# Swapping residues in a nanobody against a helix-turn-helix protein

The target is a helix-turn-helix domain-containing protein from Atopobacter phocae.

Target sequence: MRKNKRHSANELMYFIDLYLISGIPYVELQENYGLKLNDKNFRKYLNKYRLHGPSALISKGTNNNYSEVFKKKIIDEHLIDDASYLELAMKYNIPSDSTVRSWVLKY

Starting nanobody, numbered sequentially along the chain: AVQLQASGGGFVQPGGSLRLSCAASGFTSSLQLIGWFRQAPGKEREFVSAIRLINGNTYYADSVKGRFTISRDNSKNTVYLQMNSLRAEDTATYYCAASDEYFVTPNGGFNYWGQGTQVTVSS

Structure prediction before any mutation:
Amino acid sequence: MRKNKRHSANELMYFIDLYLISGIPYVELQENYGLKLNDKNFRKYLNKYRLHGPSALISKGTNNNYSEVFKKKIIDEHLIDDASYLELAMKYNIPSDSTVRSWVLKY
Amino acid sequence: AVQLQASGGGFVQPGGSLRLSCAASGFTSSLQLIGWFRQAPGKEREFVSAIRLINGNTYYADSVKGRFTISRDNSKNTVYLQMNSLRAEDTATYYCAASDEYFVTPNGGFNYWGQGTQVTVSS
């Protein structure tokens, strides 16, 4: 049985940074670091990151309506735990860190 | 503007250890990466290590893996390089460098540089 596994934006950034900064080749990322993308798809994410930054690595959901309970959780992580807006956007797959900022400012 | 102050260099025998520090000051909220480069006389400057500030992930040149460790303090404004099992080929001027860009390679994107600190490994 095949599991449908996807990388989070933070995991993708980690693999891209290993590739670009540490010089670790794609084959080693796949074999030794747990990269689950084929070379073509890894290259697509690499190009998205280069052109548009870390937010481009976030998977877009089919529903952008967020519950008030969900927003409160994220606001609390910012206000209490000092998590940045971009950090939270990547953690919770929110396409724009400005969305998180707006939630905090309205609270 | 961002200012970087490197310190902690010195003279050490092979097999010894040193800890370098890099303190960042000024407009540091835009920084994405802080790291270390080194340059020996007559050689090109080479990447040593870096830390991604948003998530704390660390990156190393192959030549230093397992011997050097980059870390940061809780404020994220001071970064350390613990250098263990030092060898003669580690002799160089070590530079702290930082980037306010996300897409960075060892050859481009580090746009803030400190003054170097000398590390000399010799018997």
């Amino acid at each position: 049985m095949r599991k449908n596994k996807r990388h989070s934006a933070n995991e993708l950034m980690y693999f891209i940074d290993l590739y670009l900064i540490s010089g670790i080749p794609y084959v080693e990322l796949q074999e030794n670091y747990g990269l689950k993308l084929n070379d073509k798809n890894f290259r697509k994410y690499l190009n998205k990151y280069r052109l548009h930054g870390p937010s481009a690595l976030i998977s877009k959901g089919t529903n952008n309506n967020y519950s008030e309970v969900f927003k409160k959780k994220i606001i609390d992580e910012h206000l209490i735990d000092d998590a940045s807006y971009l950090e939270l956007a990547m953690k919770y797959n929110i396409p724009s860190d400005s969305t998180v900022r707006s939630w905090v400012l309205k609270y | 503007a961002v200012q970087l102050q490197a310190s902690g260099g010195g003279f050490v025998q092979p097999g010894g250890s040193l800890r370098l520090s890099c303190a960042a000051s000024g407009f540091t909220s835009s920084l994405q990466l802080i790291g270390w480069f080194r340059q020996a006389p007559g050689k090109e400057r080479e990447f040593v290590s870096a830390i991604r500030l948003i998530n704390g992930n660390t990156y190393y040149a192959d030549s230093v893996k397992g011997r050097f460790t980059i870390s940061r303090d809780n404020s994220k404004n001071t970064v350390y390089l613990q250098m263990n099992s030092l060898r003669a080929e580690d002799t160089a001027t070590y530079y702290c460098a930082a980037s306010d860009e996300y897409f960075v390679t060892p050859n481009g994107g580090f746009n803030y540089w400190g003054q170097g600190t000398q590390v000399t490994v010799s018997s």

All structures and changes in binding described here come from a computational model that evaluates predicted interfaces; none is measured.

## L33F and Y59R

Together, L33F and Y59R are predicted to destabilize the complex severely. In the starting nanobody, L33 in CDR1 rests against target I21, while Y59 in CDR2 lies against target Y14, D17 and L18 and hydrogen-bonds to D17. Arginine might seem a natural partner for that aspartate, but the mutant has no reliable pose, so neither swap can be singled out. The starting sequence remains the working design.

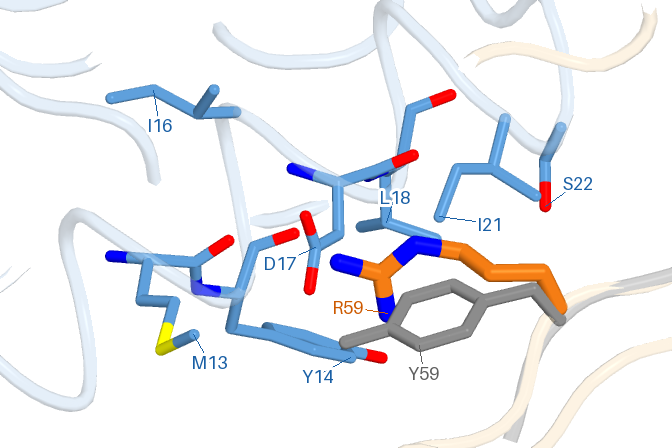
Y59R laid onto the earlier pose, with the old side chain in gray, the new one in orange and target residues, including Y14, D17 and L18, in blue. Only one of the repeated predictions is pictured each time, with dashes for its possible hydrogen bonds; the text follows the consensus of the predictions, so the two can differ.

## Y102R, F103A and V104D

The CDR3 mutant Y102R, F103A, V104D is predicted to be strongly deleterious. Y102 originally meets target Y49, P54 and L86, F103 meets L20, Y49 and R50, and V104 grazes L20 and I21. The mutant cannot be placed with confidence. Two charges and a methyl group are probably poor cover for this largely nonpolar surface.

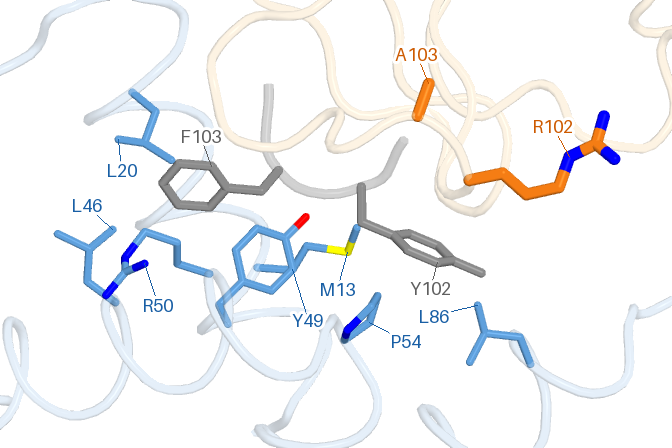
Y102R and F103A overlaid on the earlier pose, near target L20, Y49, R50 and P54.

## V104Y and T105F

A large destabilization is predicted for V104Y with T105F. In CDR3, V104 only brushes target L20 and I21, and T105 sits against L20. Aromatic rings could in principle bury more of these hydrophobic residues, yet no dependable pose emerges. The loop may lack room for the added bulk.

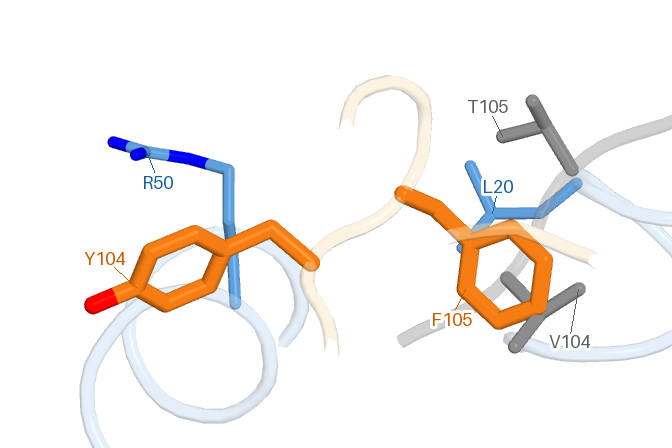
V104Y and T105F overlaid on the earlier pose, with target L20 and R50.

## E101D, Y102G and F103Y

Combining E101D, Y102G and F103Y is predicted to be highly deleterious. Binder E101 has no steady target contact, whereas the rings at 102 and 103 both touch target Y49. Glycine removes one ring and loosens the backbone, making it the likeliest culprit, though the mutant gives no trustworthy pose to check.

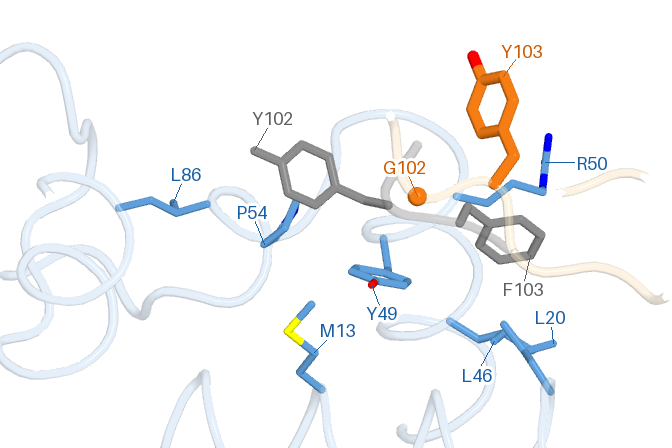
F103Y and Y102G overlaid on the earlier pose, beside target Y49, R50 and P54.

## I34M and Y102G

I34M paired with Y102G is predicted to destabilize the complex greatly. I34 in CDR1 makes no lasting target contact, while Y102G removes the side chain that meets target Y49, P54 and L86. The pose is again uncertain. Both glycine mutants suggest that this tyrosine matters, although neither changes it alone.

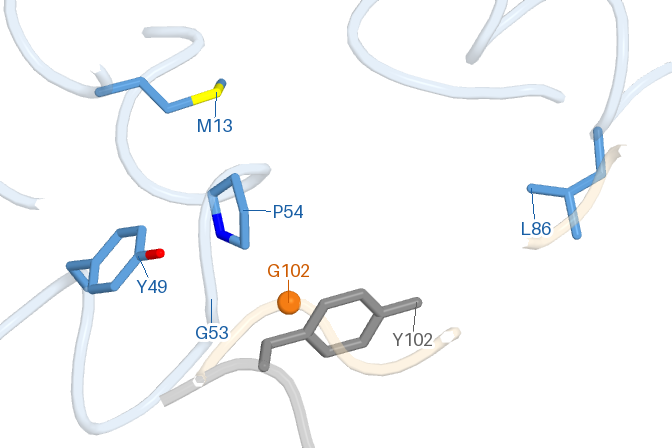
Y102G with target Y49, P54 and L86.

## Y59M and F103Y

The mutant carrying Y59M and F103Y is predicted to be beneficial. M59 gives up the hydrogen bond to target D17 and the contacts with Y14 and L18, lying against D17 and I21 instead. A flexible, nonpolar methionine plausibly suits that isoleucine. Binder Y103 keeps the phenylalanine's partners, target L20, Y49 and R50, with no new hydrogen bond apparent. Either swap could supply the gain, and both enter the working design.

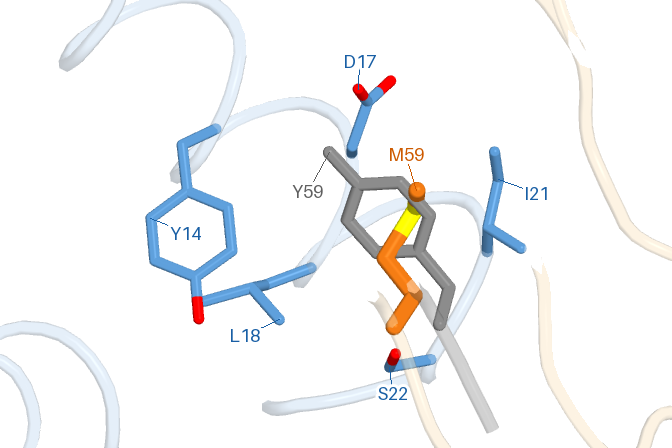
Y59M among target Y14, D17, L18 and I21.

## F27R, Q32N and G108N

F27R, Q32N and G108N are together predicted to stabilize the complex. None of the old residues touches the target consistently. Now R27 in CDR1 lies against target D81 and hydrogen-bonds to its backbone, and binder N32 hydrogen-bonds to target K73 and Y92. N108 in CDR3 still has no steady partner. The new polar contacts seem the best explanation, since hydrogen-bonding groups suit this charged patch, but no swap is tested separately. All three are carried forward.

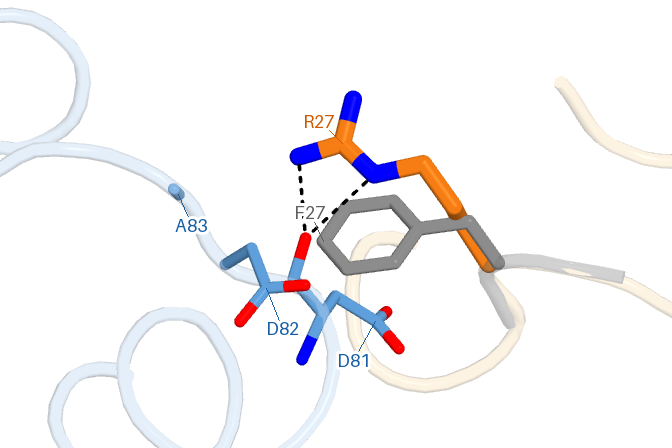
F27R near target D81, D82 and A83, with the old binder laid onto the new pose.

## D100N and Y103N

D100N with Y103N is predicted to be strongly deleterious. Binder position 100 keeps its backbone hydrogen bond to target K91, an interaction that does not directly use its side chain. N103, however, loses target L20 and Y49 and retains only R50. A small polar amide probably cannot replace the ring's broad nonpolar face.

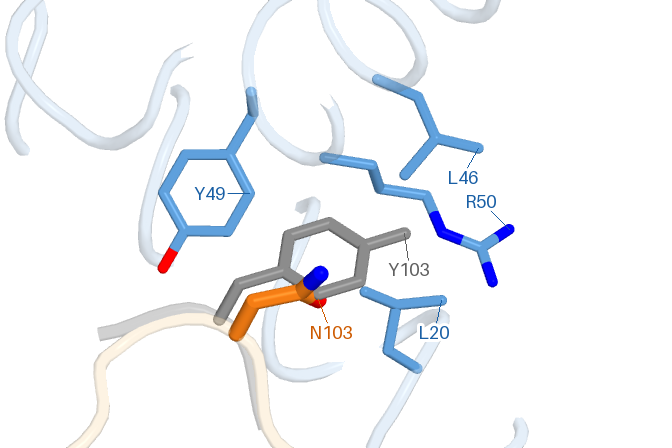
Y103N with target L20, Y49 and R50.

## N32I and Y103S

The swaps N32I and Y103S are predicted to destabilize the complex sharply. Isoleucine's side chain cannot make N32's hydrogen bonds to target K73 and Y92, and serine is probably too short to span target L20, Y49 and R50. Two separate patches are thus altered at once, and the mutant finds no convincing pose.

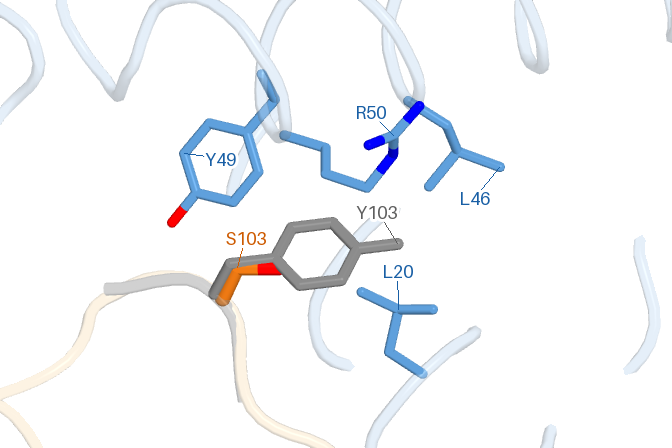
Y103S overlaid on the earlier pose, facing target L20, Y49 and R50.

## S29N and Y102Q

For S29N with Y102Q, the predicted effect is highly deleterious. In the working design, S29 makes backbone hydrogen bonds to target K73 and D81; N29 has no steady contact. Y102 by now touches target Y49, G53, P54 and Y92 and hydrogen-bonds to Y49 and R50, whereas Q102 keeps only P54. Binder L33 also loses target I21, showing that effects can spread beyond the swapped positions.

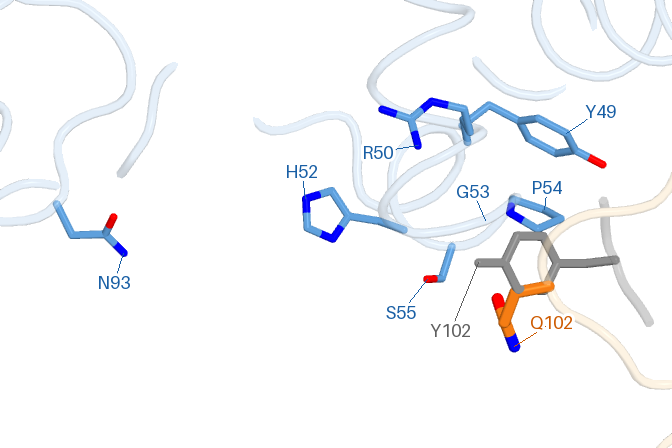
Y102Q beside target Y49, R50, G53 and P54.

## S30D, L31F and Y102L

S30D, L31F and Y102L are predicted to destabilize the complex severely. The CDR1 backbone hydrogen-bonds to target D81 and K91 at S30, and to K73 at L31. Aspartate could be repelled by D81, and leucine at 102, though hydrophobic, lacks tyrosine's flat ring and hydroxyl. Without a reliable pose, both explanations remain inferences.

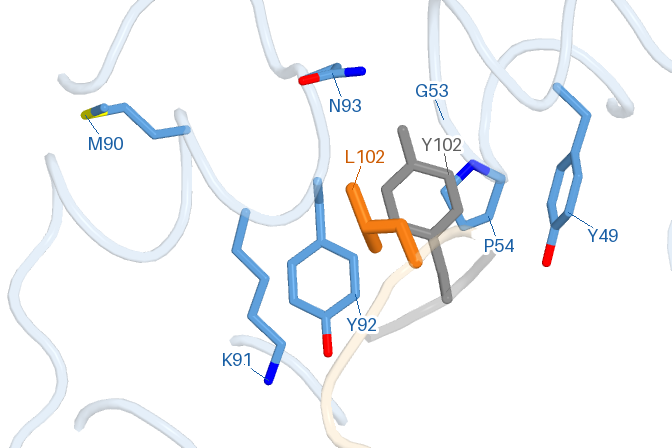
Y102L overlaid on the earlier pose, with target Y49, P54 and Y92.

## R27G and L33D

The CDR1 pair R27G and L33D is predicted to be very deleterious. Glycine removes the side chain that reaches target D81, and aspartate puts a charge where leucine met target I21. Burying a charge without a partner is usually costly, which may help explain why this mutant cannot be confidently placed.

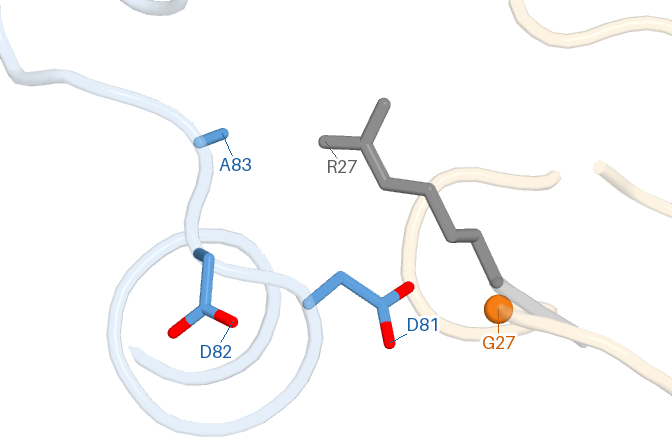
R27G overlaid on the earlier pose, near target D81, D82 and A83.

## S29A, N55D and D100E

A large loss of complex stability is predicted for S29A, N55D and D100E. Binder S29 and D100 use their backbones to bond to target K73, D81 and K91, while N55 in CDR2 only skims target N10 and M13. The mutant has no dependable pose, and the old contacts do not explain why such modest swaps cost so much.

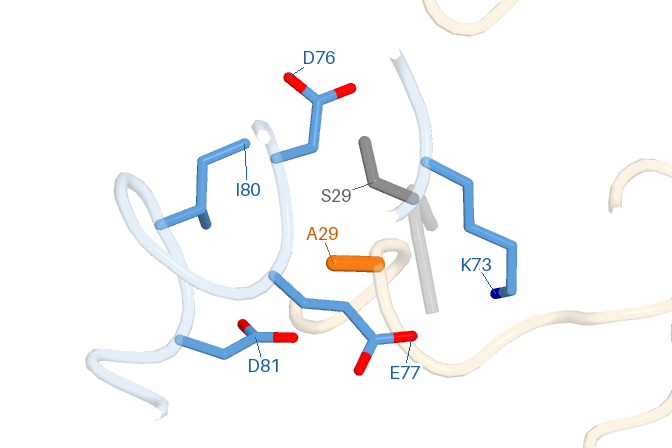
S29A with target K73, E77 and D81.

## I54L, N55R and Y103L

Making I54L, N55R and Y103L together is predicted to be strongly deleterious. The pose shifts. I54 in CDR2 touches target V69 and F70 in the working design, but L54 meets E87 instead, and R55 settles against target N10. L103 keeps only target Y49, while binder L33 and Y102 lose their packing against I21 and Y49, respectively. Preserving hydrophobicity at 54 and 103 does not preserve the fit in this combination.

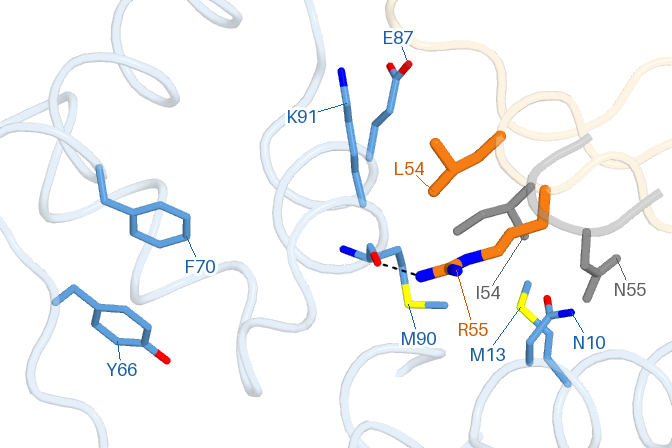
I54L and N55R with target N10, M13, F70 and E87.

## I54W and N57I

The CDR2 swaps I54W and N57I are predicted to stabilize the complex. W54 retains target V69 and F70 and adds M13, P54 and K73, so its broad ring bridges residues far apart in the target sequence. I57 keeps target Y14 and gains M13. Both changes plausibly bury more nonpolar surface.

Elsewhere, binder N32 gains packing against target Y92, binder R52 does so against D17, and binder Y102 adds a hydrogen bond to the backbone of Y49. The two swaps join the working design, with their separate contributions unknown.

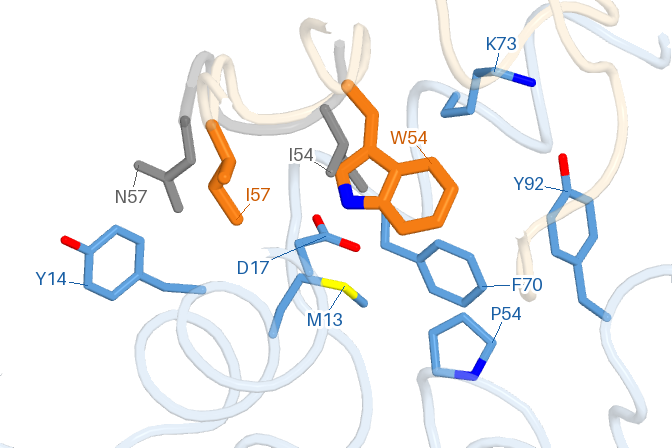
I54W and N57I among target M13, Y14, P54, F70 and K73.

## R27N, R52F and W54D

R27N, R52F and W54D are predicted to destabilize the complex greatly. N27 loses target D81, F52 cannot form R52's salt bridge with target D17, and D54 abandons the tryptophan's largely hydrophobic patch. The nanobody adopts a different pose, with F52 against target M90 and N93 and D54 hydrogen-bonded to target H52. These new contacts apparently fall well short of replacing the old ones.

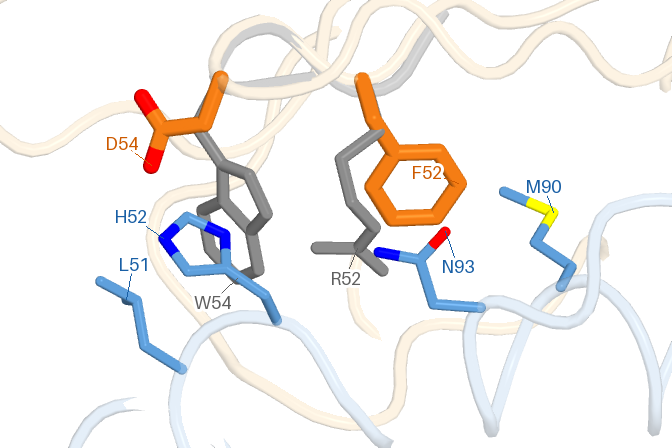
W54D and R52F near target H52, M90 and N93, with the old binder laid onto the new pose.

## M59Y and Y102F

The reversion M59Y, combined with Y102F, is predicted to be highly deleterious. Y59 regains its hydrogen bond to target D17 and its contact with L18, but loses I21. F102 keeps its own backbone bond to target Y49 and most of the ring contacts. Lacking the hydroxyl, it loses hydrogen bonds to target N93 and the backbones of Y49, R50 and G53.

Binder N32, R52 and I57 also lose some packing. The hydroxyl at 102 looks valuable, although the change at 59 may share responsibility.

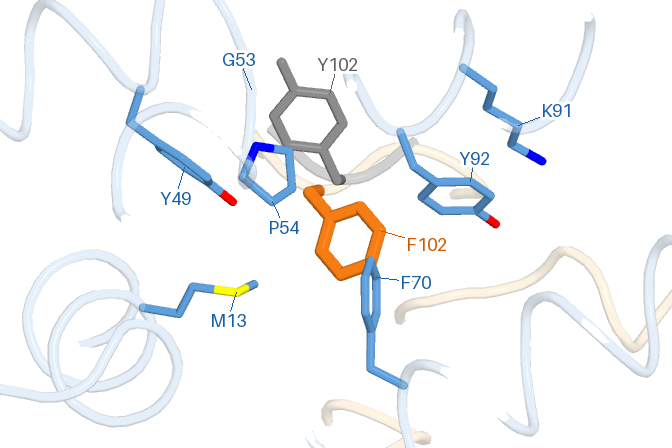
Y102F beside target Y49, G53, P54 and Y92.

## S30H, N32S and T105A

With S30H, N32S and T105A, the complex is predicted to be much less stable. Histidine may crowd the backbone bonds from binder position 30 to target D81 and K91. Serine may not reach target K73 and Y92 as N32 does, and alanine offers target L20 less surface than threonine. No reliable pose is available to distinguish these possibilities.

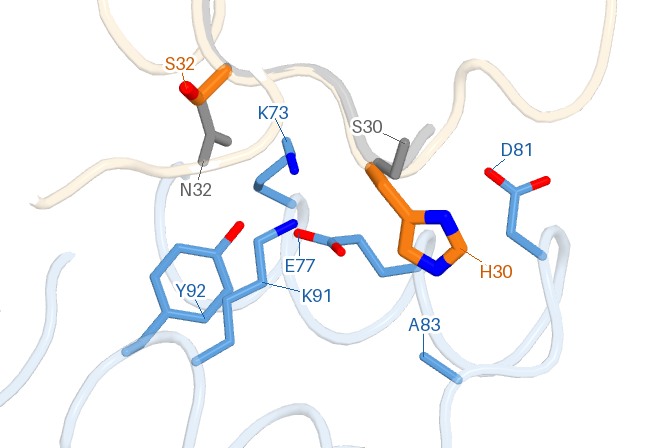
S30H and N32S overlaid on the earlier pose, with target K73, D81, K91 and Y92.

## Y103F and V104G

Y103F with V104G is predicted to be strongly deleterious. Y103 lies against target L20, Y49 and R50, V104 lightly touches L20 and I21, and the mutant's placement is uncertain. Phenylalanine reached the same partners as Y103 in the starting design, so suspicion falls partly on glycine, which may make CDR3 too flexible. A role for the lost hydroxyl cannot be excluded.

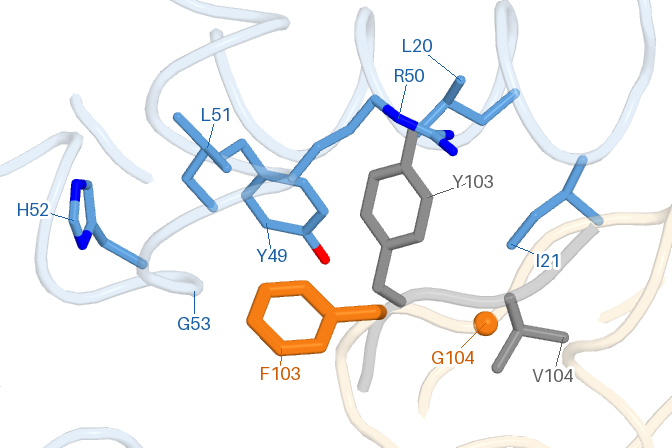
Y103F and V104G near target L20, I21, Y49 and R50.

## The final design and what the target favors

The best design carries F27R, Q32N, I54W, N57I, Y59M, F103Y and G108N. It is predicted to form a far more stable complex than the starting nanobody, and its interface is modelled with confidence.

Final sequence: AVQLQASGGGFVQPGGSLRLSCAASGRTSSLNLIGWFRQAPGKEREFVSAIRLWNGITMYADSVKGRFTISRDNSKNTVYLQMNSLRAEDTATYYCAASDEYYVTPNNGFNYWGQGTQVTVSS

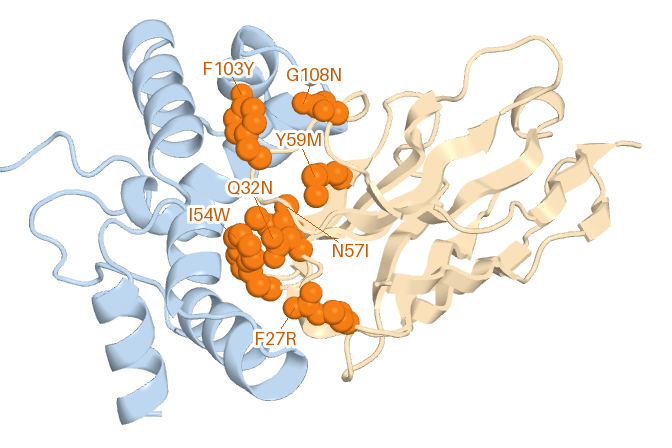
The final complex, with the target in pale blue, the binder in pale orange and side chains that differ from the start as orange spheres.

In CDR3, the predictions favor aromatic residues around target Y49: a tyrosine at 102, whose ring and hydroxyl both engage the target, and another ring at 103 reaching L20 and R50. In CDR2, they favor a large aromatic at 54 over target M13, P54, V69 and F70, a nonpolar side chain at 57, and arginine at 52 to pair with target D17. Binder L33, F47, M59 and P106 give target I21 nonpolar surroundings.

Near target K73, D81, K91 and Y92, the predicted preference is for hydrogen bonding, supplied by binder R27, N32 and the backbone of residues 29 to 31.

Because the swaps come in groups, the cautions are inferences too. The predictions disfavor removing the rings at 102 and 103, putting aspartate at the hydrophobic positions 33 and 54, and introducing glycine at 102 or 104. They also favor leaving residues 29 to 31, 104 and 105 as they are, since even side chains with little direct contact may help hold a loop in shape.